The target is an SRPBCC domain-containing protein from Roseibium sp., and the sequence used may be one domain of it. Proteins of this superfamily share a fold that typically encloses a deep pocket for greasy ligands.

Target sequence: MTLEKSVSIAVTSNAVFNALTSPQEIVKHFPFEAVTSDCREDGEITFQGAVNGVPFTDYGRITRFEPGKAFAYRYWSTNHGTERRPENELEVRYEIVAGQDQTHLKVVQDRISSPDYFDMMNTAWDHLLGALKQNLESRS

The binder is a minibinder of 82 residues, built as three helices.

Starting design: REELEKLLADIDEMIEEFERIDSSKKDEKEKELKAIVEEVDKLREIVEDDDDDDDDEDEEALQKILLRLMWFLAQLWVALAR

Computed backbone of the complex, before any changes:
């Protein structure tokens, strides 16, 4: 199953790209407490956090890193309870298109095998993209 | 505040799905599920108690915490559906 969500944000395409890829920016806009990234194709990105003292780590192997245009990774979480293997990974892709007065961002989450997980992530991405839009537009 | 209330409502719906699932993996994830429920209960009281403590930074921080709970819970579903 493939999930697609889109949002328009009144900032530059570089600002959107940095918000998605820079560790200092990611912790501002996304629900993680710490991020590390190689910031390159074939590099690694990690996302860390905790809920009520219970930690999690999400891993991304970066497959696209095109400044101002695209960012993608193969995704796996310690909360999945699986081994980190290609068959257990999901895929997240961001596509960024600069418009006249706004930037268009599309997120695609691929390799979803559960309808219930799809529904949960469908709701989560709506909230995440809305929060990202609000945060970026408020800073200008 | 309406956005925070929506987040809480969506999280509550997700928790109800977790309560319905018949999975032997629930015992393995009991600590994680309990951590979520306890944190949501605390945050709900803060969101619903709309007193003179309104602060834009407080709302942004609460939104981030609620999004983290939602993300955490969604990833746990993968484990329970194994």
């Amino acid at each position: 199953m493939t999930l697609e969500k889109s949002v328009s944000i009144a900032v530059t395409s570089n600002a959107v790209f940095n918000a998605l890829t820079s560790p200092q920016e990611i912790v501002k806009h996304f629900p993680f407490e710490a991020v590390t990234s190689d910031c390159r194709e074939d590099g690694e990105i990690t996302f860390q956090g905790a809920v009520n003292g219970v930690p999690f780590t999400d891993y991304g192997r970066i497959t696209r890193f095109e400044p101002g245009k695209a960012f993608a990774y193969r995704y796996w979480s310690t909360n999945h309870g699986t081994e980190r293997r290609p068959e257990n990974e999901l895929e997240v892709r961001y596509e960024i298109v600069a418009g006249q007065d706004q930037t268009h961002l599309k997120v695609v989450q691929d390799r979803i095998s559960s309808p219930d997980y799809f529904d949960m992530m469908n709701t989560a991405w709506d909230h995440l993209l809305g929060a990202l839009k609000q945060n970026l537009e408020s800073r200008s | 505040r309406e956005e925070l209330e929506k987040l809480l409502a969506d999280i509550d719906e997700m928790i109800e799905e977790f309560e319905r699932i018949d999975s032997s993996k629930k015992d393995e994830k009991e600590k994680e599920l309990k951590a979520i429920v306890e944190e949501v209960d605390k945050l709900r009281e803060i969101v619903e108690d709309d007193d003179d403590d309104d602060d834009d930074e407080d709302e942004e921080a609460l939104q981030k915490i609620l999004l983290r709970l939602m993300w955490f819970l969604a990833q746990l579903w993968v484990a329970l559906a194994r």

Structures and outcomes alike are computed, not measured: a structure prediction model scores its own modelled interface, and the effect of each edit is inferred from that score.

In the starting model, helix 3 does most of the work. Leu67 lies on target Pro31, His127 and Leu128, and Met70 covers target Thr123, Ala124 and His127. Trp71 sits among target Pro31, Phe32, Tyr75, Met121, Trp125 and Leu128, with a hydrogen bond to target Asp58. Farther along, Gln75 hydrogen-bonds to target Tyr75, His80 and Tyr117. Nearer the start of the helix, Arg68 pairs its positive charge with target Glu33. Helix 1 adds Lys6, Leu7 and Asp10 near target His127, while helix 2 brings Ala35 and Glu38 to target Asn52. Each trial below changes the running best, which at first is this design.

## Trial 1: Leu7Ile

The edit falls on helix 1 of the binder, where Leu7 rests against target His127. The swap keeps a greasy side chain of the same size and alters only its branching.

It is computed to be neutral, and the running best is unchanged. Ile7 keeps the contact with His127, which probably explains why so little happens.

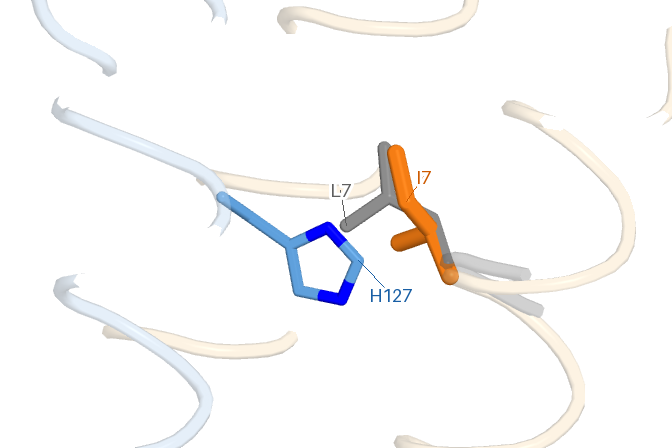
Close-up of Leu7Ile, with the old side chain gray, the new one orange and target His127 blue. These views use one predicted model apiece and draw its polar contacts as dashes; the text goes by what most predictions agree on, which may be fewer bonds.

## Trial 2: Lys29His, Glu32Gln, Lys64His and Arg68Thr

Four edits come together. On helix 2, Lys29 only grazes target Thr78 and Asn79, and Glu32 lies against target Val54. On helix 3, Lys64 hydrogen-bonds to the backbone of target Val27 and Phe32 and touches Pro31. Arg68 has the salt bridge with target Glu33, a hydrogen bond to the backbone of Pro31, and contacts with Pro31, Val51 and Phe56.

Together the edits are computed to be neutral, so none is carried forward. His29 finds no lasting partner, but Gln32 gains a hydrogen bond to target Asn79. His64 still bonds to target backbone, now at Val27 and Phe30, and Thr68 keeps only Pro31 and Phe56. The salt bridge is gone at no net predicted cost, though gains elsewhere in the set may be hiding one.

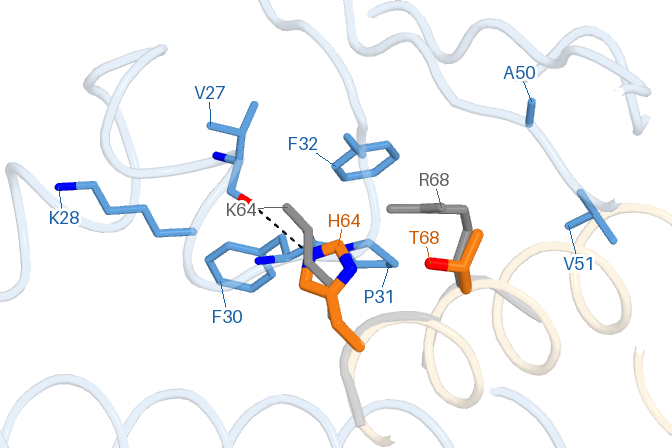
Close-up of Arg68Thr and Lys64His, with target Val27, Lys28, Phe30, Pro31, Phe32, Ala50 and Val51.

## Trial 3: Ala35Phe, Glu60Ile, Lys64His and Val78Ala

Ala35, on helix 2, touches target Asn52 and Val54. The other three edits are on helix 3: Glu60 skims target Asn135, Lys64 holds the target backbone as before, and Val78 packs against target His80 and Tyr117.

The combination is computed to be unfavorable, and the running best stands. Phe35 reaches target Val51 and Asn52, yet Phe18, Glu32 and Glu38 all lose their target contacts. His64 is reduced to glancing touches, and the smaller Ala78 keeps Tyr117 but not His80. The loss fits this thinner interface, but it cannot be assigned to any one edit.

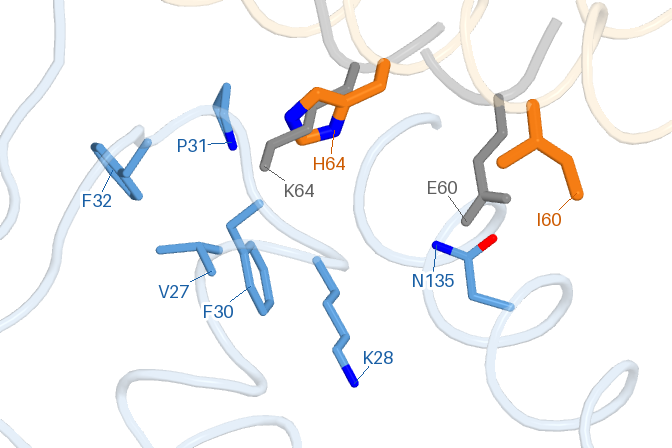
Close-up of Lys64His and Glu60Ile, with target Val27, Lys28, Phe30, Pro31, Phe32 and Asn135.

## Trial 4: Met70Gln

Met70 lies in the middle of helix 3, against target Thr123, Ala124 and His127. Glutamine has a similar length but carries a polar amide.

This single edit is computed to be strongly unfavorable and is dropped. The model no longer places the binder reliably, so there are no new contacts to read. A likely reason is that a polar group is a poor substitute for a greasy one here.

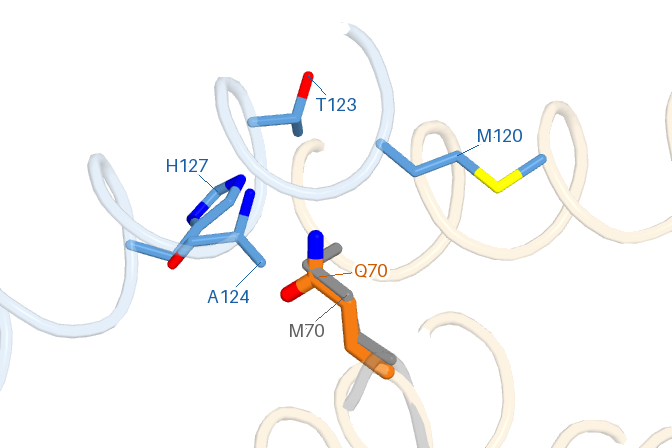
Close-up of Met70Gln, the variant laid onto the earlier design's pose, with target Met120, Thr123, Ala124 and His127.

## Trial 5: Leu67Asn

One turn earlier on helix 3, Leu67 fills a spot between target Pro31, His127 and Leu128. The edit puts a shorter, polar side chain there.

Asparagine at this position is computed to be strongly unfavorable, and the running best keeps its leucine. Again the prediction settles on no dependable arrangement. The probable cause is the loss of a greasy side chain beside Pro31 and Leu128.

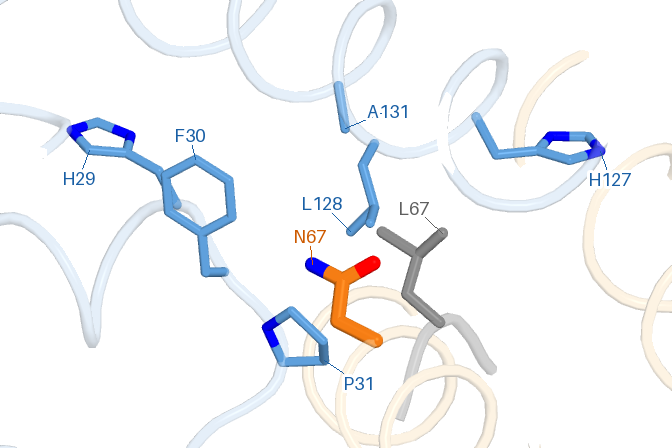
Close-up of Leu67Asn, the variant laid onto the earlier design's pose, with target His29, Phe30, Pro31, His127, Leu128 and Ala131.

## Trial 6: Arg68Met

This trial tests Arg68 by itself. The arginine has its salt bridge with target Glu33, its hydrogen bond to the backbone of Pro31, and its contacts with Pro31, Val51 and Phe56. Methionine is long too, but uncharged.

The edit is computed to be neutral, and arginine stays in the running best. Met68 touches only target Pro31, Trp71 lets go of that same proline, and Glu17 picks up target Met120. The charge pair therefore seems to add little to the prediction, perhaps because it lies where water can compete for it.

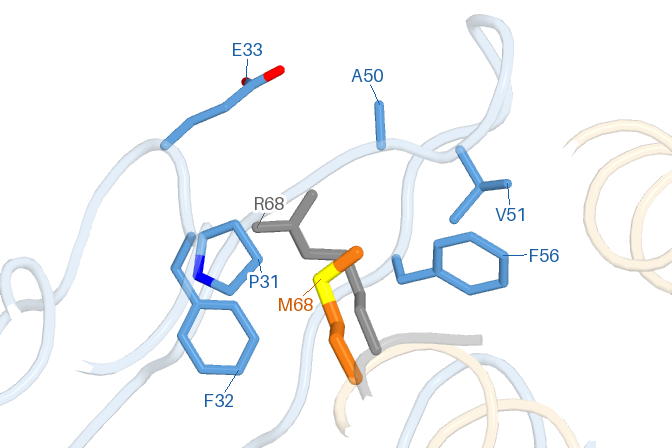
Close-up of Arg68Met, with target Pro31, Phe32, Glu33, Ala50, Val51 and Phe56.

## Trial 7: Glu30Arg, Glu32Arg, Met70Leu and Trp77Ser

Two edits reverse charges on helix 2, where Glu30 has no lasting target contact and Glu32 lies against target Val54. On helix 3, Met70 covers target Thr123, Ala124 and His127, while Trp77 hydrogen-bonds to target Ser114 and packs on Asp116, Tyr117 and Met120.

As a set, the edits are computed to be favorable, and all four enter the running best. Neither arginine holds a steady target contact. Leu70 sits on target Met120, Thr123 and Ala124, and Ser77 merely grazes Tyr117 and Met120. Helix 1 changes partners: Leu7 and Asp10 leave His127, while the backbone of Asp12 and the side chain of Glu16 hydrogen-bond to target Asn52, and Glu19 reaches Val54. The gain may come from this rearrangement, but the trial does not show which edit brings it about.

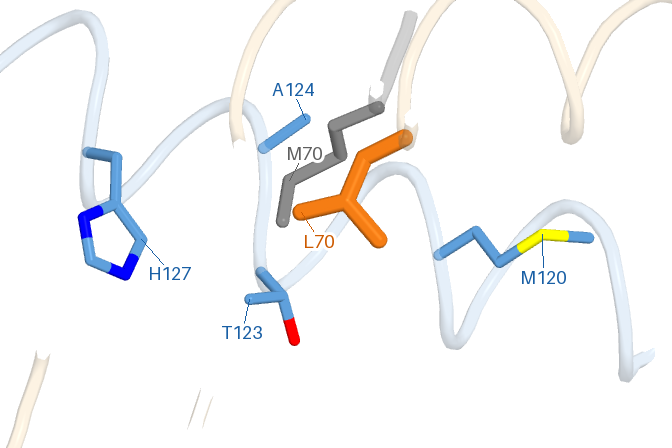
Close-up of Met70Leu, with target Met120, Thr123, Ala124 and His127.

## Trial 8: Ala79Gly

Near the end of helix 3, Ala79 meets the target through its backbone, which hydrogen-bonds to the backbone of target His80. The edit removes the side chain's only carbon.

Glycine is computed to be favorable here and joins the running best. The backbone bond to His80 remains, while Phe72 gives up target Phe56. Since the listed contacts do not improve, the reason is uncertain; the smaller residue may simply fit more easily where the two backbones meet.

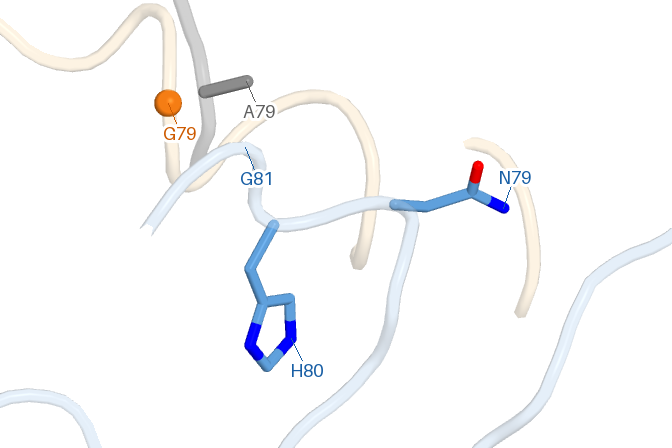
Close-up of Ala79Gly, with target Asn79, His80 and Gly81.

## Trial 9: Val47Ile

Val47, on helix 2, just brushes target His127. Isoleucine adds one carbon to it.

The edit is computed to be neutral and is not kept. Ile47 has no lasting target contact, and so slight a touch was probably contributing little.

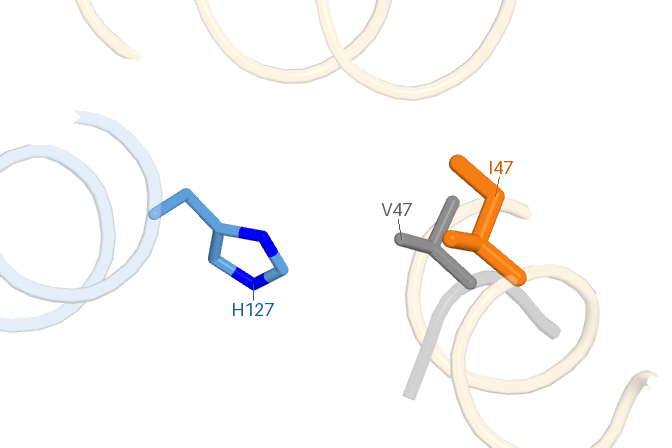
Close-up of Val47Ile, with target His127.

## Trial 10: Ile15Asn

Ile15 is on helix 1 and has only a faint contact with target Val51. The edit trades a greasy side chain for a polar one.

Despite that faint contact, the change is computed to be strongly unfavorable, and Ile15 is retained. The whole pose shifts: Leu7 and Asp10 return to target His127, and Asp10 also to Thr123, while Asp12 loses Asn52, Glu19 loses Val54 and Arg44 loses Thr123. Direct contact cannot account for the size of the effect. Ile15 may matter more for packing within the binder, which a polar residue would disturb.

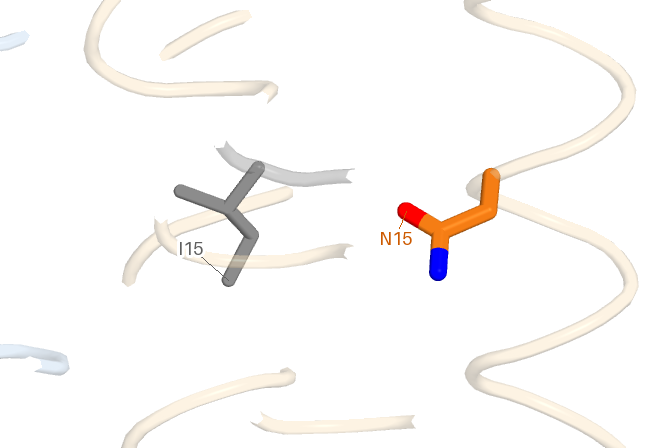
Close-up of Ile15Asn, the old binder laid onto the new pose, with no target residue close enough to be drawn.

## Trial 11: Ala81Lys

Ala81 belongs to the loop after helix 3 and lightly touches target Ser114. Lysine brings length and a positive charge.

The result is computed to be neutral, so alanine remains. Lys81 does form a hydrogen bond to target Ser113, but a single bond from a flexible side chain at the edge is probably worth little.

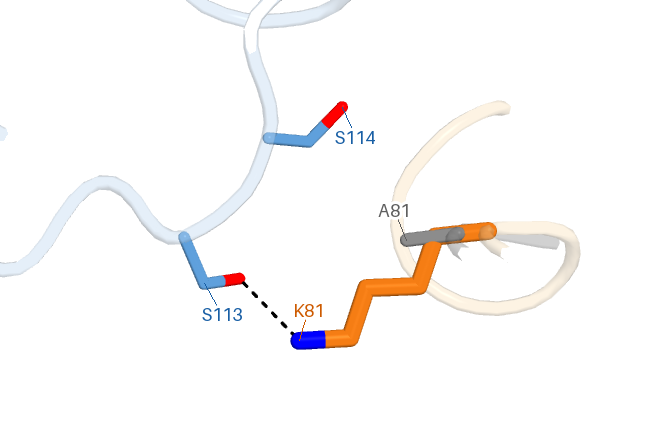
Close-up of Ala81Lys, with target Ser113 and Ser114.

## Trial 12: Arg68Lys, Ala74Met, Leu76Lys and Val78Arg

All four edits are on helix 3. In the running best, Arg68 touches target Pro31 and Val51, and Ala74 nestles against Tyr117, Met120 and Met121. Leu76 lies on target Asn79, and Val78 on His80 and Tyr117.

Combined, they are computed to be strongly unfavorable, and none is adopted. Yet new contacts do appear: Lys68 has a salt bridge with target Glu33 and a hydrogen bond to the backbone of Ala50, Lys76 bonds to Asn79, and Arg78 adds Leu90. Met74, however, trades Tyr117 and Met120 for Ala124, and Glu19 loses Val54. The contacts do not settle which edit does the harm.

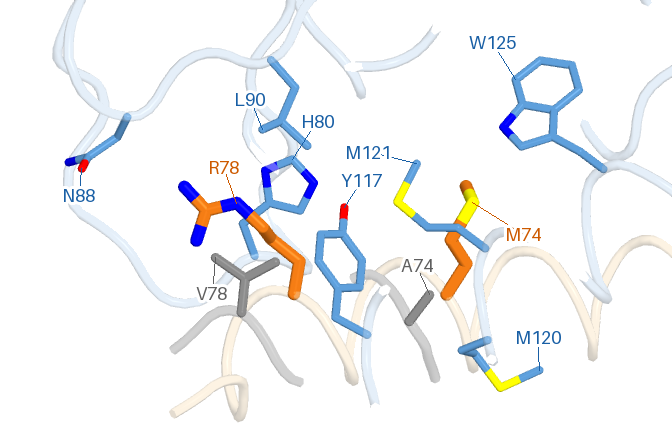
Close-up of Ala74Met and Val78Arg, with target His80, Asn88, Leu90, Tyr117, Met120, Met121 and Trp125.

## Trial 13: Leu69Phe, Phe72Tyr, Leu73Trp and Gln75Lys

Helix 3 changes at four places again. Leu69 and Leu73 only skim target Val51 and Met120, and Phe72 packs on Val51. Gln75 is far more engaged, with hydrogen bonds to target Tyr75, His80 and Tyr117.

The set is computed to be strongly unfavorable and is discarded. The model offers no trustworthy placement for it. Losing the amide of Gln75 and adding bulk at 69 and 73 are both plausible causes, and the trial cannot separate them.

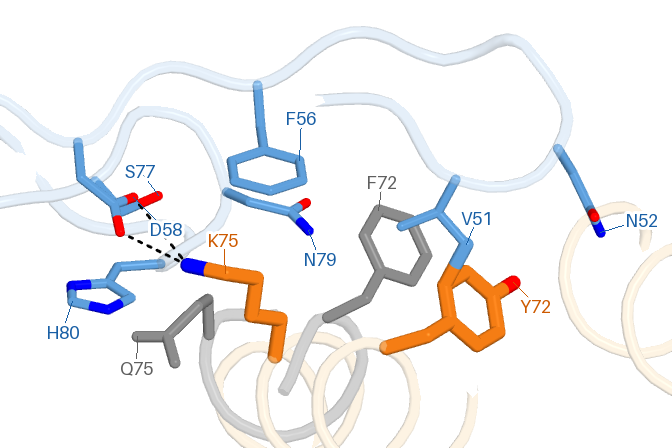
Close-up of Gln75Lys and Phe72Tyr, with target Val51, Asn52, Phe56, Asp58, Ser77, Asn79 and His80.

## Trial 14: Glu16Asp

On helix 1, Glu16 hydrogen-bonds to target Asn52. Aspartate keeps the charge on a side chain one carbon shorter.

This edit is computed to be neutral, and glutamate stays. Asp16 makes the same hydrogen bond, which probably explains the even result.

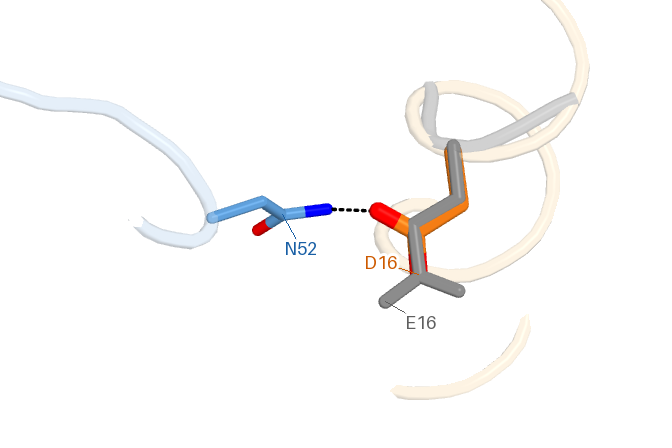
Close-up of Glu16Asp, with target Asn52.

## Trial 15: Leu67Ile

The edit returns to position 67, where the leucine of the running best touches target Pro31, Ala124 and Leu128. Isoleucine is equally greasy, but branches closer to the backbone.

It is computed to be favorable and is carried forward. Ile67 packs on target Pro31, His127 and Leu128, and Gln63 now hydrogen-bonds to His127. In exchange, Trp71 loses its hydrogen bonds to target Asp58 and Tyr75. The altered shape may suit the patch around His127 better, with greasy contact preserved.

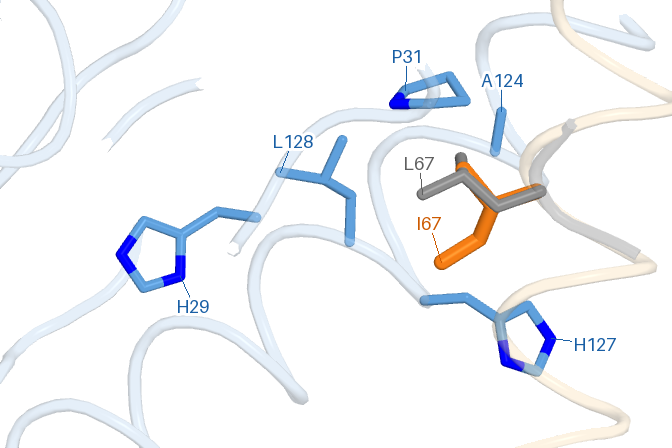
Close-up of Leu67Ile, with target His29, Pro31, Ala124, His127 and Leu128.

## Trial 16: Ala74Leu

Ala74 faces target Tyr117, Met120 and Met121 from helix 3. Leucine is greasy as well, but considerably larger.

The edit is computed to be strongly unfavorable, so alanine holds its place. Leu74 touches only target Met121, Gln63 loses His127, and Leu70 loses Met120. Trp71 regains its bond to Asp58, which does not make up the difference. The extra bulk probably has no room here.

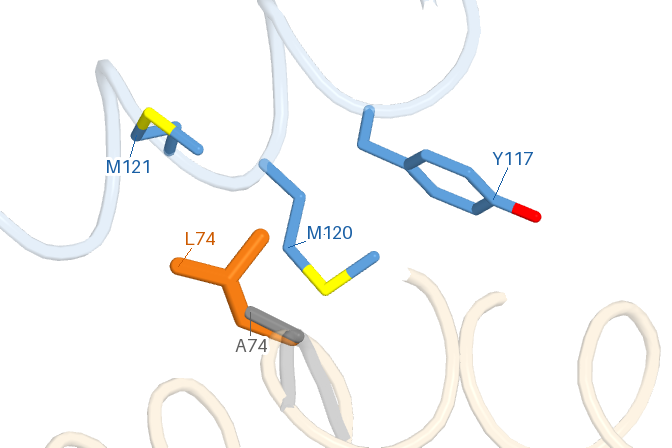
Close-up of Ala74Leu, with target Tyr117, Met120 and Met121.

## Trial 17: Glu17Trp

Glu17, on helix 1, has no lasting target contact. Tryptophan offers a large aromatic surface in its place.

Even so, the edit is computed to be unfavorable, and the running best keeps Glu17. Trp17 packs on target Asp116 and Met120 and hydrogen-bonds to Asp116, but the pose shifts. Lys6, Leu7 and Asp10 move back onto the target, while Asp12 loses Asn52 and Arg44 loses Thr123. The bulky ring probably gains its own contacts at the expense of the arrangement around it.

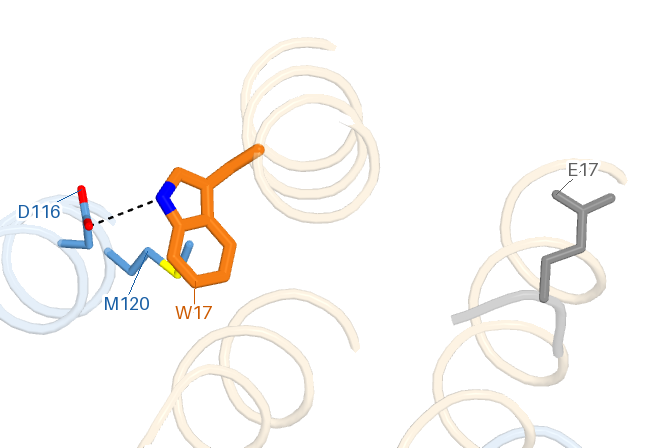
Close-up of Glu17Trp, the old binder laid onto the new pose, with target Asp116 and Met120.

## Trial 18: Glu19Met, Glu60Ala, Leu66Met and Leu70Ala

Glu19, on helix 1, packs on target Val54. On helix 3, Glu60 barely meets target Asn135, Leu66 lies on His127, and Leu70 covers Met120, Thr123 and Ala124.

Together these edits are computed to be strongly unfavorable, and the running best stands. Met66 keeps His127, but Met19 only grazes Val54, and Ala70 retains no more than a light touch on Ala124. Trp71 recovers its bonds to Asp58 and Tyr75 but loses Phe30. The shrunken side chain at position 70 is a plausible contributor, though not an isolated one.

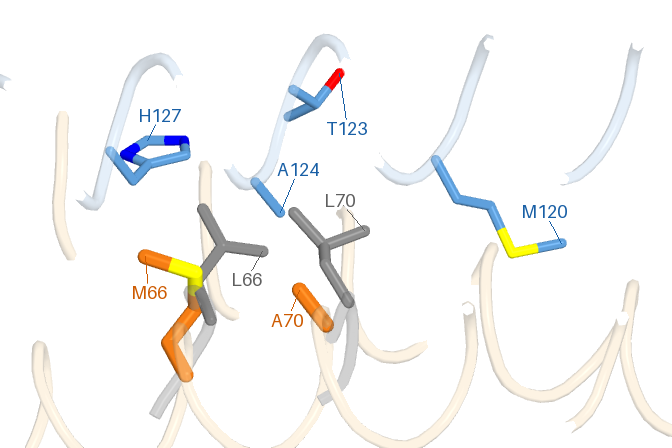
Close-up of Leu70Ala and Leu66Met, with target Met120, Thr123, Ala124 and His127.

## The overall best and what this target wants

The overall best is the design from trial 15. It carries Glu30Arg, Glu32Arg, Leu67Ile, Met70Leu, Trp77Ser and Ala79Gly, and is computed to be strongly favorable relative to the start.

Final design: REELEKLLADIDEMIEEFERIDSSKKDEKRKRLKAIVEEVDKLREIVEDDDDDDDDEDEEALQKILIRLLWFLAQLSVGLAR

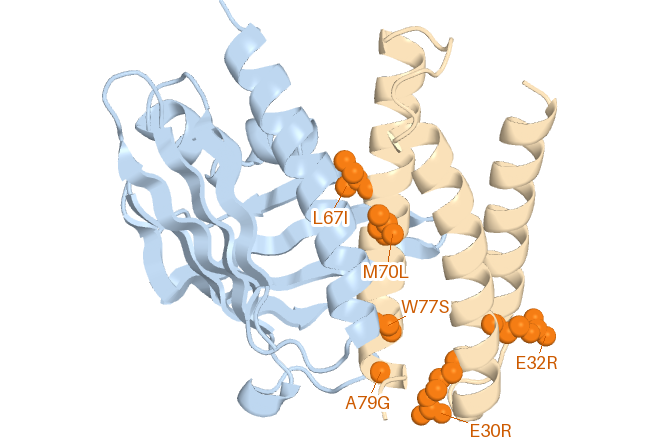
The whole final complex, target pale blue and binder pale orange, with the side chains that differ from the start as orange spheres.

The predictions favor a binder whose third helix lays a greasy stripe along the target. Position 67 needs a branched, greasy side chain against target Pro31, His127 and Leu128: isoleucine is preferred to leucine, and asparagine fails. Position 70 also needs a greasy side chain, for Met120, Thr123 and Ala124. Glutamine fails there, leucine appears in a favorable set, and alanine in an unfavorable one. Trp71, never edited, fills the space among Phe30, Pro31, Phe32, Met121, Trp125 and Leu128 and is best left alone.

Size matters as much as greasiness. Position 74 wants alanine, since leucine is strongly unfavorable and methionine occurs only in a losing set. Position 79 favors glycine, where the backbones of binder and target meet at His80. Gln75 is worth keeping for its hydrogen bonds to Tyr75, His80 and Tyr117, although its replacement was tried only alongside other edits. The same caution applies to Val78, beside His80 and Tyr117.

On helix 1, the predictions favor keeping greasy Ile15 and avoiding a bulky tryptophan at 17, as both edits there disturb the pose and the backbone bond from Asp12 to Asn52. At 16, either acid serves.

Charge at the rim counts for less. Arg68 can become methionine without predicted loss, and a new hydrogen bond from position 81 brings no gain. A new contact is therefore no promise of a better design: what the predictions reward is a close greasy fit that leaves the rest of the interface in place.